Researcher: How does a binder hold on to an exposed, greasy helix bordered by polar and acidic groups? That is the problem at this site on a deoxyribosyltransferase from unclassified Caudoviricetes.

The target: MTKYEVHSPDPQPYHEKHKPGKRVYIAGRITGVPLFKLSFSIAAFTLVFRGYEPVNHASIDFGPDETEKATWEDYMRACLPMLATCDYIYLLPGWEDSRGARLEKQIADALGIKEVPTPSK

The starting nanobody, numbered sequentially along its chain: QVQLVESGGGVVQPGRSLRLSCAASGSVSSIDSMGWYRQAPGKQRELVASIFIALGLTNYADSVKGRFTISRDNSKNTMYLQMNSLKPEDTAVYYCYARRFWVIPRSPDDKPVYWGQGTQVTVSS

Here is the predicted structure of the unmutated complex.
């Protein structure tokens, strides 16, 4: 005999606070950097070895029909939720020249997302 | 859809050598990095060695540096871990992994990290 269950609305839930972890947001210049994928990949590789989980927003893909039309704002709207899930930020050399990376750094500061700690000896 | 098959584990005496293999198949062209974790009973899993495929860059845990060598045969999509001068402390299940840095999963089958089933390495008298 199959029962049909009707789900009551749950009690008003409390929002769960972010729990500390090892997620690292990699920020850097993409536009005008011929080997930006390699730079991000090397950073991700190094971070994984140090025990972190890299988050690489540069892999965002809107699909073949939408990618050529995507604006800077479209990418930022996709990236900022990813940044908010992170515990640290990792800044690639030259990040200061990127409007997106500068904004991400400002938001990281506001959220208390610190730069990746210096490796211990 | 990447499948990883480890081989080469076994029981050896201290001071001896073993060579682990990890063969990758499926959608392997997008794999950026491969490596080995190990887990001894009652201990946390630790990253032992890794290789960045595009440039052949390698990293090693301090506990194995100088004794273990990771390498890859690009033509066979196979990674190796040469383990020399084995110690009882190296006893663990060794897990191969493969990692993509450039994909956001769009289905349950598209994953940023793939794991092998593990191979037992036992170093004892």
């Amino acid at each position: 005999m199959t029962k049909y269950e009707v789900h009551s609305p749950d009690p008003q839930p409390y929002h769960e606070k972010h729990k500390p972890g090892k997620r690292v947001y990699i920020a850097g210049r993409i536009t005008g950097v011929p080997l930006f994928k390699l730079s991000f990949s090397i950073a991700a590789f190094t971070l994984v070895f140090r025990g972190y989980e890299p988050v690489n927003h540069a892999s965002i893909d809107f699909g073949p029909d939408e990618t050529e039309k995507a604006t800077w704002e479209d990418y930022m709207r996709a990236c900022l939720p990813m940044l908010a899930t992170c515990d640290y930020i990792y800044l690639l050399p030259g990040w200061e020249d990127s409007r997106g990376a500068r904004l991400e750094k400002q938001i990281a500061d506001a959220l208390g997302i610190k730069e990746v700690p210096t490796p211990s000896k | 859809q990447v499948q990883l098959v480890e081989s080469g584990g076994g029981v050896v005496q201290p001071g001896r050598s073993l060579r682990l293999s990890c063969a990758a198949s499926g959608s392997v062209s997008s794999i950026d990095s491969m490596g080995w974790y190990r887990q001894a009973p009652g201990k946390q899993r630790e990253l032992v060695a890794s290789i960045f495929i595009a440039l052949g860059l390698t990293n090693y845990a301090d506990s194995v540096k100088g004794r273990f060598t990771i390498s890859r045969d690009n033509s066979k999509n196979t990674m190796y871990l040469q383990m020399n001068s084995l110690k009882p402390e190296d006893t663990a299940v060794y897990y191969c992994y493969a990692r993509r840095f450039w994909v956001i999963p769009r289905s349950p089958d598209d994953k940023p990290v793939y794991w092998g089933q593990g191979t037992q390495v036992t170093v004892s008298s």

Modeller: The binder's CDR2 lies against the target's helical Leu38, Ile42, Phe45 and Phe49, while CDR3 reaches from that helix to a neighbouring loop. All structures and effects on binding here are computed estimates, not measurements.

Researcher: Is predicted binding worse or better with Phe52 to Leu and Leu55 to Ile, both in CDR2?

Modeller: Better, so this becomes the incumbent, the design that further mutations build on. Binder Leu52 keeps the ring's contacts with target Ser41, Ile42 and Phe45 but gives up Leu38, which binder Ile55 still covers. Binder Leu57 now meets target Phe45. The smaller leucine may let CDR2 settle against the helix, though neither mutation is tested alone.

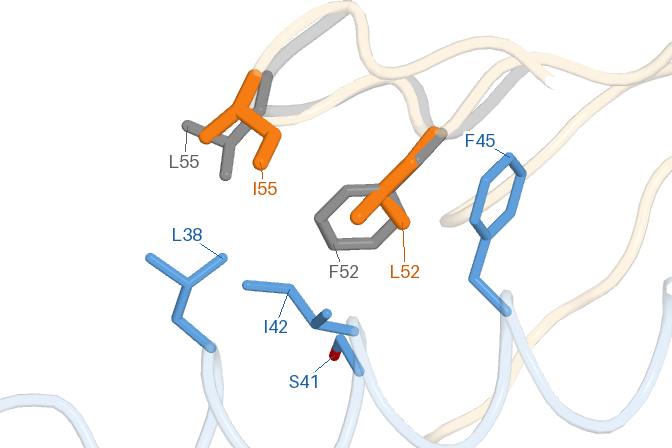
Phe52 to Leu and Leu55 to Ile, with old side chains gray, new ones orange, and target Leu38, Ser41, Ile42 and Phe45 blue. Dashes in these pictures mark polar contacts in a single prediction; the discussion ignores those that don't recur across predictions.

Researcher: Is a variant with Leu52 to Phe, Leu57 to Ile, and CDR3's Arg99 to Ile and Phe101 to Tyr worse than the incumbent?

Modeller: Yes, it is predicted to be far worse, with no reliable placement. Isoleucine cannot keep binder Arg99's salt bridge to target Glu53, and tyrosine could bring a hydroxyl against the target's nonpolar Ala44 and Phe45. The blame cannot be divided.

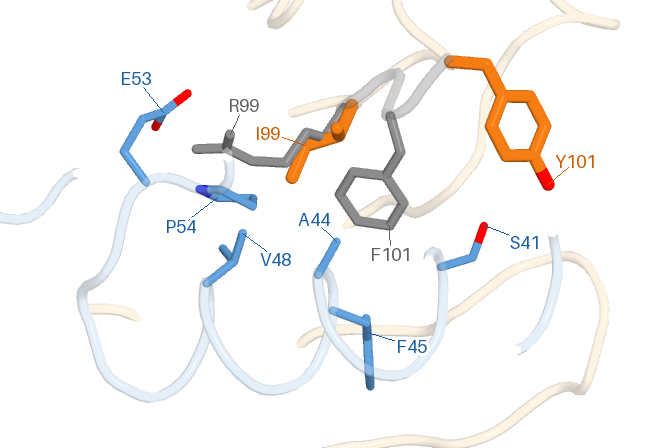
Phe101 to Tyr and Arg99 to Ile, laid onto the earlier pose near target Ala44, Phe45 and Glu53.

Researcher: Are Leu57 to Tyr and Phe101 to Gln expected to enhance or reduce affinity?

Modeller: They are expected to reduce it. Binder Tyr57 only grazes target Phe45. Binder Gln101 trades packing against target Ser41, Ala44 and Phe45 for a backbone hydrogen bond to target Ser59. Other hydrogen bonds appear, but apparently do not repay the lost nonpolar contact and the broken salt bridge to target Glu53.

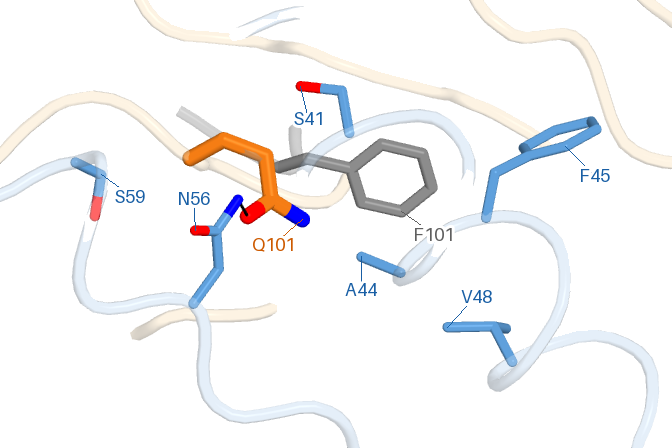
Phe101 to Gln beside target Ala44, Phe45 and Ser59.

Researcher: With Ser50 to Arg and Asn59 to Lys in CDR2, would the binder lose grip?

Modeller: Yes, its predicted grip loosens greatly, and no dependable pose emerges. Both original residues touch target Phe45, and binder Asn59 also meets target Phe49. Two long, positively charged side chains probably suit that aromatic patch poorly.

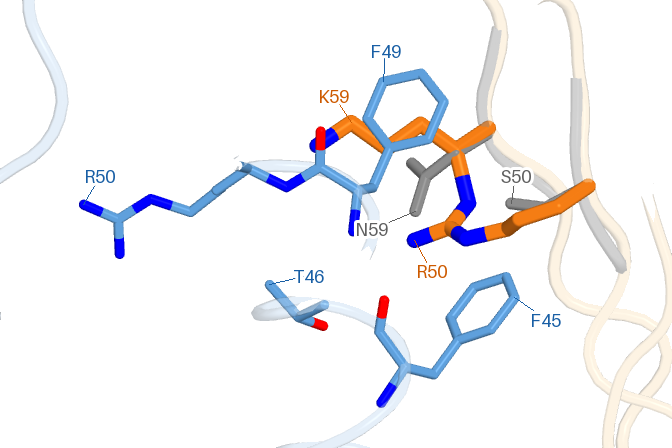
Asn59 to Lys and Ser50 to Arg, laid onto the earlier pose by target Phe45 and Phe49.

Researcher: Is CDR1's Ser33 to Gly, with CDR2's Leu52 to Asn, Ala54 to Pro and Thr58 to Ser, predicted to improve on the incumbent?

Modeller: No, it is a large step backward, with the pose uncertain. Binder Ser33 and Leu52 both rest on target Phe45 in the incumbent, whereas the other two hardly engage. A polar amide at 52 may spoil that packing, while glycine and proline could reshape the loops.

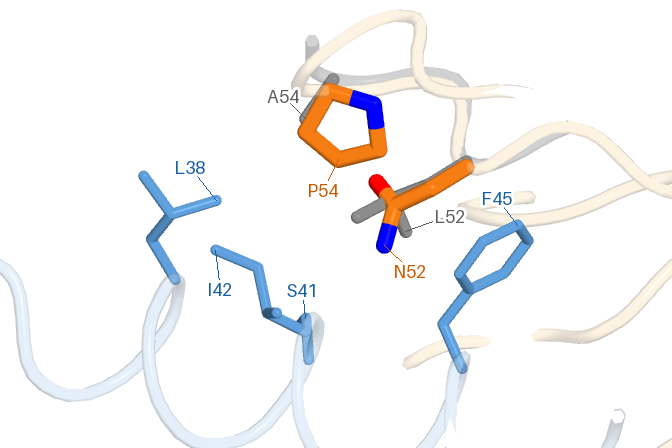
Leu52 to Asn and Ala54 to Pro, laid onto the earlier pose near target Leu38, Ile42 and Phe45.

Researcher: Do Ile51 to Gln and Leu52 to Ser, in CDR2, push affinity up or down?

Modeller: Sharply down in the prediction, leaving no trustworthy pose. Binder Ile51 only brushes target Phe45, so I suspect position 52, where serine is small and polar and could not cover the helix as leucine does.

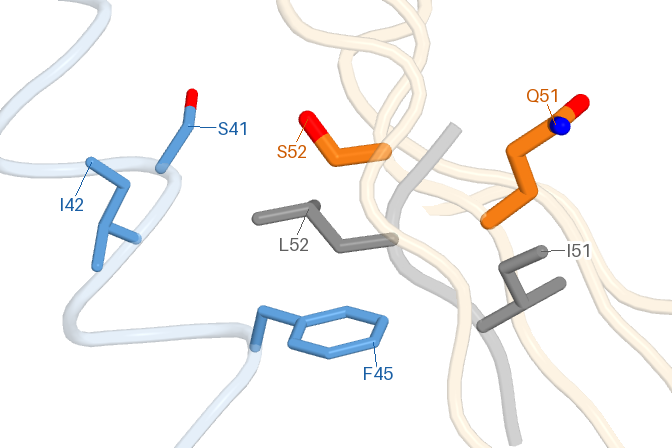
Leu52 to Ser and Ile51 to Gln with target Ser41, Ile42 and Phe45.

Researcher: Is binding worse or better with Ser33 to Tyr and CDR3's Trp102 to Tyr?

Modeller: Worse, as modelled. Binder Tyr33 meets target Ala44 and Phe45 and hydrogen-bonds to the backbone of Ser41, but binder Phe101 loses target Phe45, perhaps crowded out. Binder Tyr102 leaves the tryptophan's site around target Phe36, Lys37 and Phe40 for target Val55 and Met82. The new contacts seem to displace more useful ones.

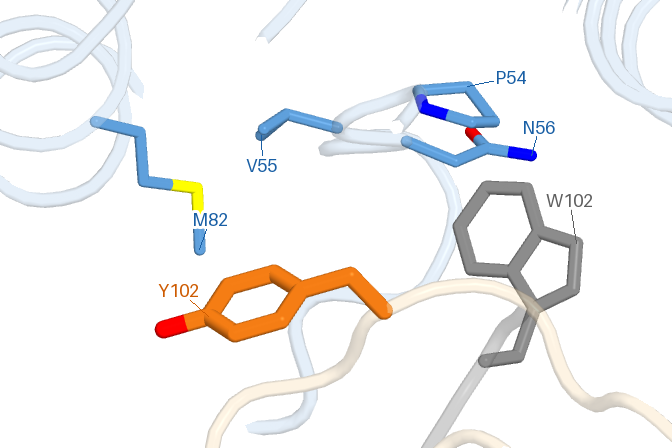
Trp102 to Tyr near target Val55 and Met82, with the old binder laid onto the new pose.

Researcher: Does a variant with Ile51 to Arg and Arg99 to Gln bind worse than the incumbent?

Modeller: No, they are predicted to be comparable, and the incumbent stays. Binder position 51 still just skims target Phe45. Binder Gln99 loses the salt bridge to target Glu53 and most contact with target Val48, suggesting that neither is essential. Charge pairs often gain little overall because both partners also interact well with water.

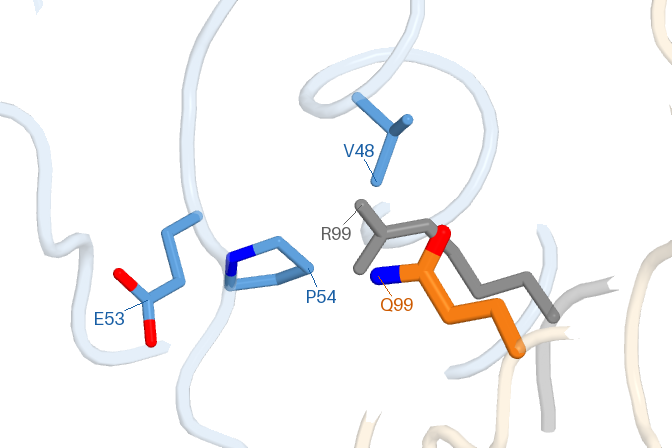
Arg99 to Gln beside target Val48, Glu53 and Pro54.

Researcher: Should Leu52 to Pro with Asn59 to His enhance or reduce affinity?

Modeller: A large reduction is expected, and the binder cannot be placed with confidence. The original residues both contact target Phase45's ring. Proline removes a backbone hydrogen-bond donor and could distort CDR2, although histidine's share is unknown.

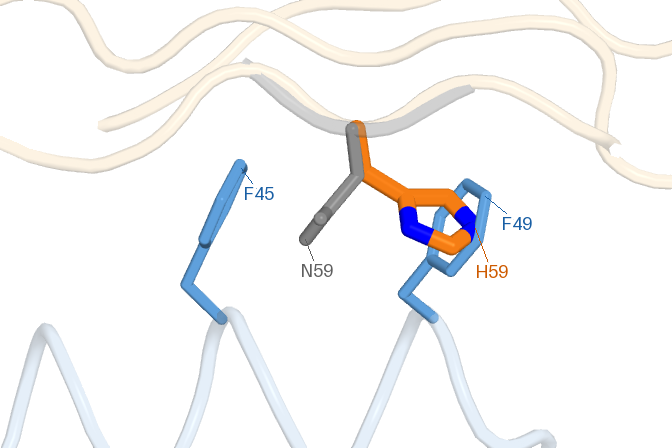
Asn59 to His, laid onto the earlier pose beside target Phe45 and Phe49.

Researcher: Would Trp102 to Phe and Pro105 to Ile, in CDR3, loosen the grip?

Modeller: No, the predicted grip tightens, and both enter the incumbent. Binder Phe102 keeps target Lys37, Phe40, Asn56 and Ala58 and adds Ser59, while giving up target Phe36 and the hydrogen bond to Ser41. A plain aromatic ring seems sufficient. Binder Ile105 makes no lasting contact, but removing proline may relax the loop, and binder Arg106 gains a hydrogen bond to target Asp61's backbone. Either mutation could be responsible.

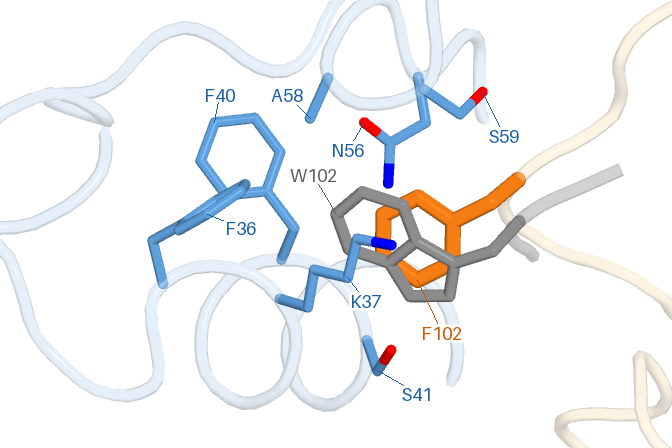
Trp102 to Phe among target Lys37, Phe40, Asn56, Ala58 and Ser59.

Researcher: Is Ser50 to Leu with Leu52 to Arg predicted to be an improvement?

Modeller: No, it is a major setback, without a credible pose. Arginine would put a charge where binder Leu52 covers target Ile42 and Phe45, which is probably costly. The effect of leucine at 50, also facing target Phe45, cannot be separated.

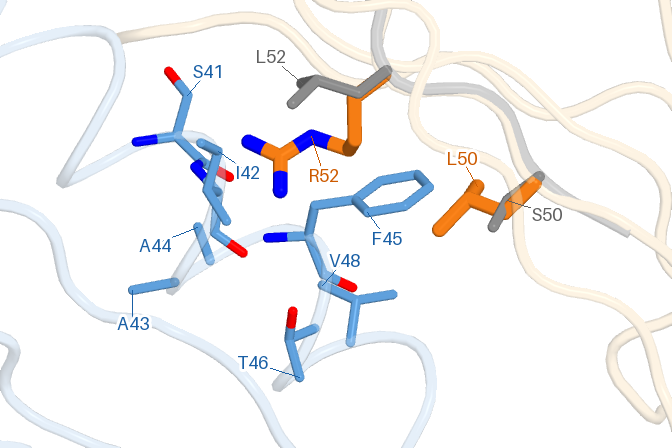
Leu52 to Arg and Ser50 to Leu, laid onto the earlier pose along target Ile42, Phe45 and Val48.

Researcher: Which way do Leu52 to Ile and Phe101 to Leu push affinity?

Modeller: Far down, by prediction. Binder Ile52 loses target Ser41, and binder Leu101 leaves target Ser41 and Phe45 for Phe40 and a backbone hydrogen bond with His57. Binder Ser33, Ile55 and Arg99 also shed helix contacts. Both mutations preserve hydrophobicity, so shape apparently matters too.

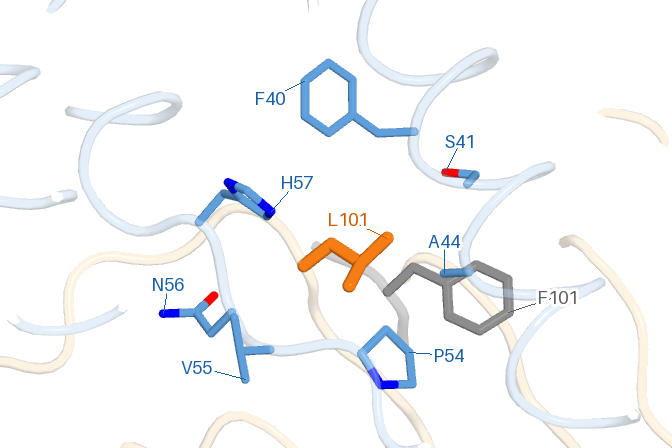
Phe101 to Leu near target Phe40, Ala44 and His57.

Researcher: Is binding worse or better with Asn59 to Ile and Phe101 to Thr?

Modeller: It is computed to be worse. Binder Ile59 retains target Phe45 and Phe49, but binder Thr101 scarcely reaches the target. The pose shifts, and binder Phe102 loses target Phe40. The missing ring at 101 is the likelier cause.

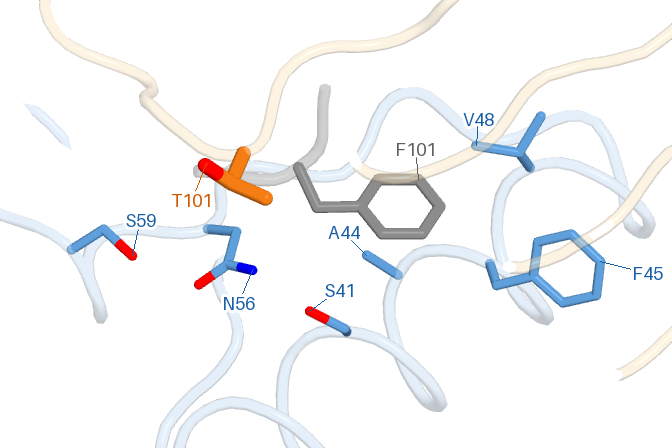
Phe101 to Thr with target Ser41, Ala44 and Phe45.

Researcher: Is a variant with Leu57 to Phe and Phe101 to Leu worse than the incumbent?

Modeller: Yes, predicted binding is much worse. Binder Phe57 makes only glancing contact with target Phe45, and binder Leu101 reaches target Phe40, Ser41 and Ala44 but misses Phe45. Uncovering that ring at two positions plausibly explains the drop.

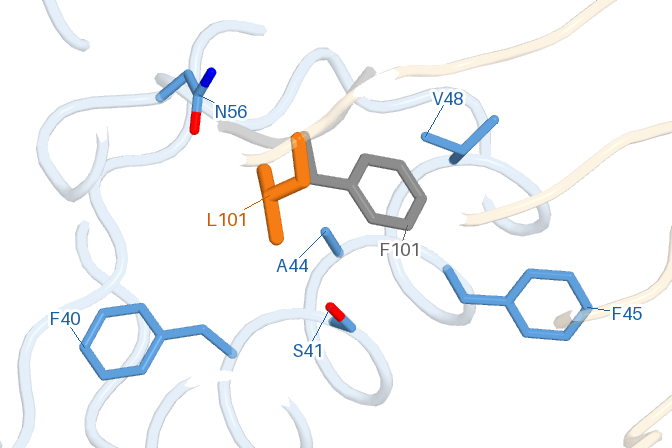
Phe101 to Leu beside target Phe40, Ser41, Ala44 and Phe45.

Researcher: Are Leu52 to Asp, Thr58 to Trp, Phe101 to Leu and CDR3's Arg106 to Lys expected to enhance or reduce affinity?

Modeller: They are expected to reduce it severely. With no convincing pose, I can only infer why. Aspartate brings charge to the nonpolar helix face, the ring at 101 is gone, and lysine may not reproduce arginine's bonds to target Asp61. Tryptophan adds bulk at a marginal contact.

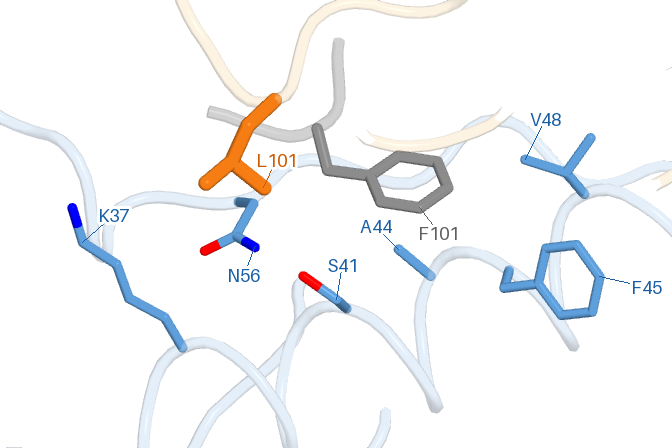
Phe101 to Leu, laid onto the earlier pose near target Ser41, Ala44 and Phe45.

Researcher: With Ser50 to His, plus Arg99 to Gln, Arg106 to Tyr and Asp110 to Tyr in CDR3, would the binder lose grip?

Modeller: No, its modelled grip tightens, and this round's mutations are all kept. Binder His50 spans target Phe45, Val48 and Phe49, where serine reaches only Phe45. Binder Tyr106 exchanges the bonds to target Asp61 for packing against Phe62 and Gly63. Nearby, binder Val103 gains a backbone hydrogen bond with target Asn56 and contact with Met82, and binder Ile105 meets target Ile60.

Binder Gln99 gives up the bridge to target Glu53, and binder Tyr110 has no stable contact to explain any effect. Broader packing seems to outweigh the lost charge pairs, but no single mutation can take the credit.

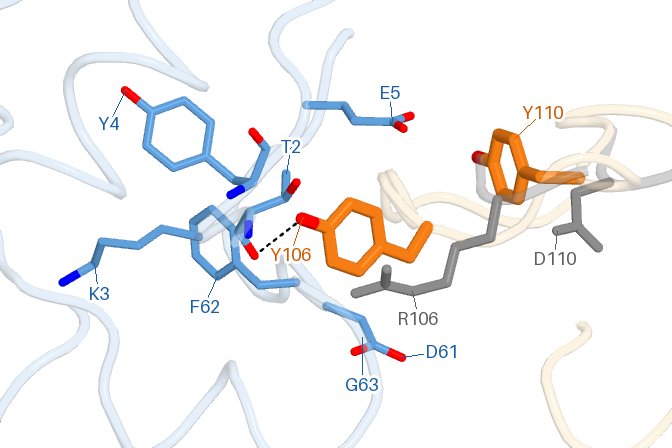
Arg106 to Tyr and Asp110 to Tyr with target Asp61, Phe62 and Gly63, the old binder laid onto the new pose.

Researcher: Which design comes out best overall?

Modeller: That one, predicted to bind far better than the start, with moderate confidence in its interface. It carries His50, Leu52, Ile55, Gln99, Phe102, Ile105, Tyr106 and Tyr110.

Its sequence: QVQLVESGGGVVQPGRSLRLSCAASGSVSSIDSMGWYRQAPGKQRELVAHILIAIGLTNYADSVKGRFTISRDNSKNTMYLQMNSLKPEDTAVYYCYAQRFFVIIYSPDYKPVYWGQGTQVTVSS

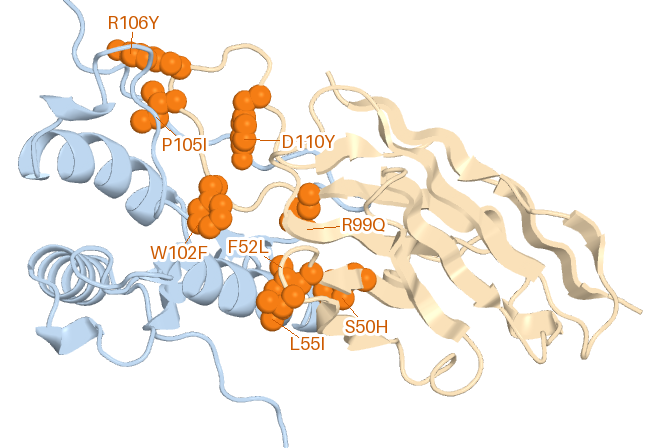
The final complex, with the target pale blue, the binder pale orange, and side chains that differ from the start as orange spheres.

Researcher: What does this target want from a binder?

Modeller: The predictions favor close, mostly nonpolar coverage of the helix around target Phe45. Binder His50, Leu52, Leu57 and Phe101 surround that residue. Binder Ile55 covers target Leu38 and Ile42, while binder Asn59 and framework Leu47 cover target Phe49. In CDR3, they favor a plain aromatic ring at 102 against target Lys37 and Phe40, then aliphatic residues at 103 to 105 and tyrosine at 106 along the target's loop. Salt bridges from binder positions 99 and 106 appear dispensable.

They disfavor polar residues, charges or proline at binder position 52, paired positive charges at 50 and 59, and replacing Phe101, even conservatively. Because the mutations come in groups, these preferences are inferences, but the recurring lesson is that new hydrogen bonds do not appear to make up for lost packing around target Phe45.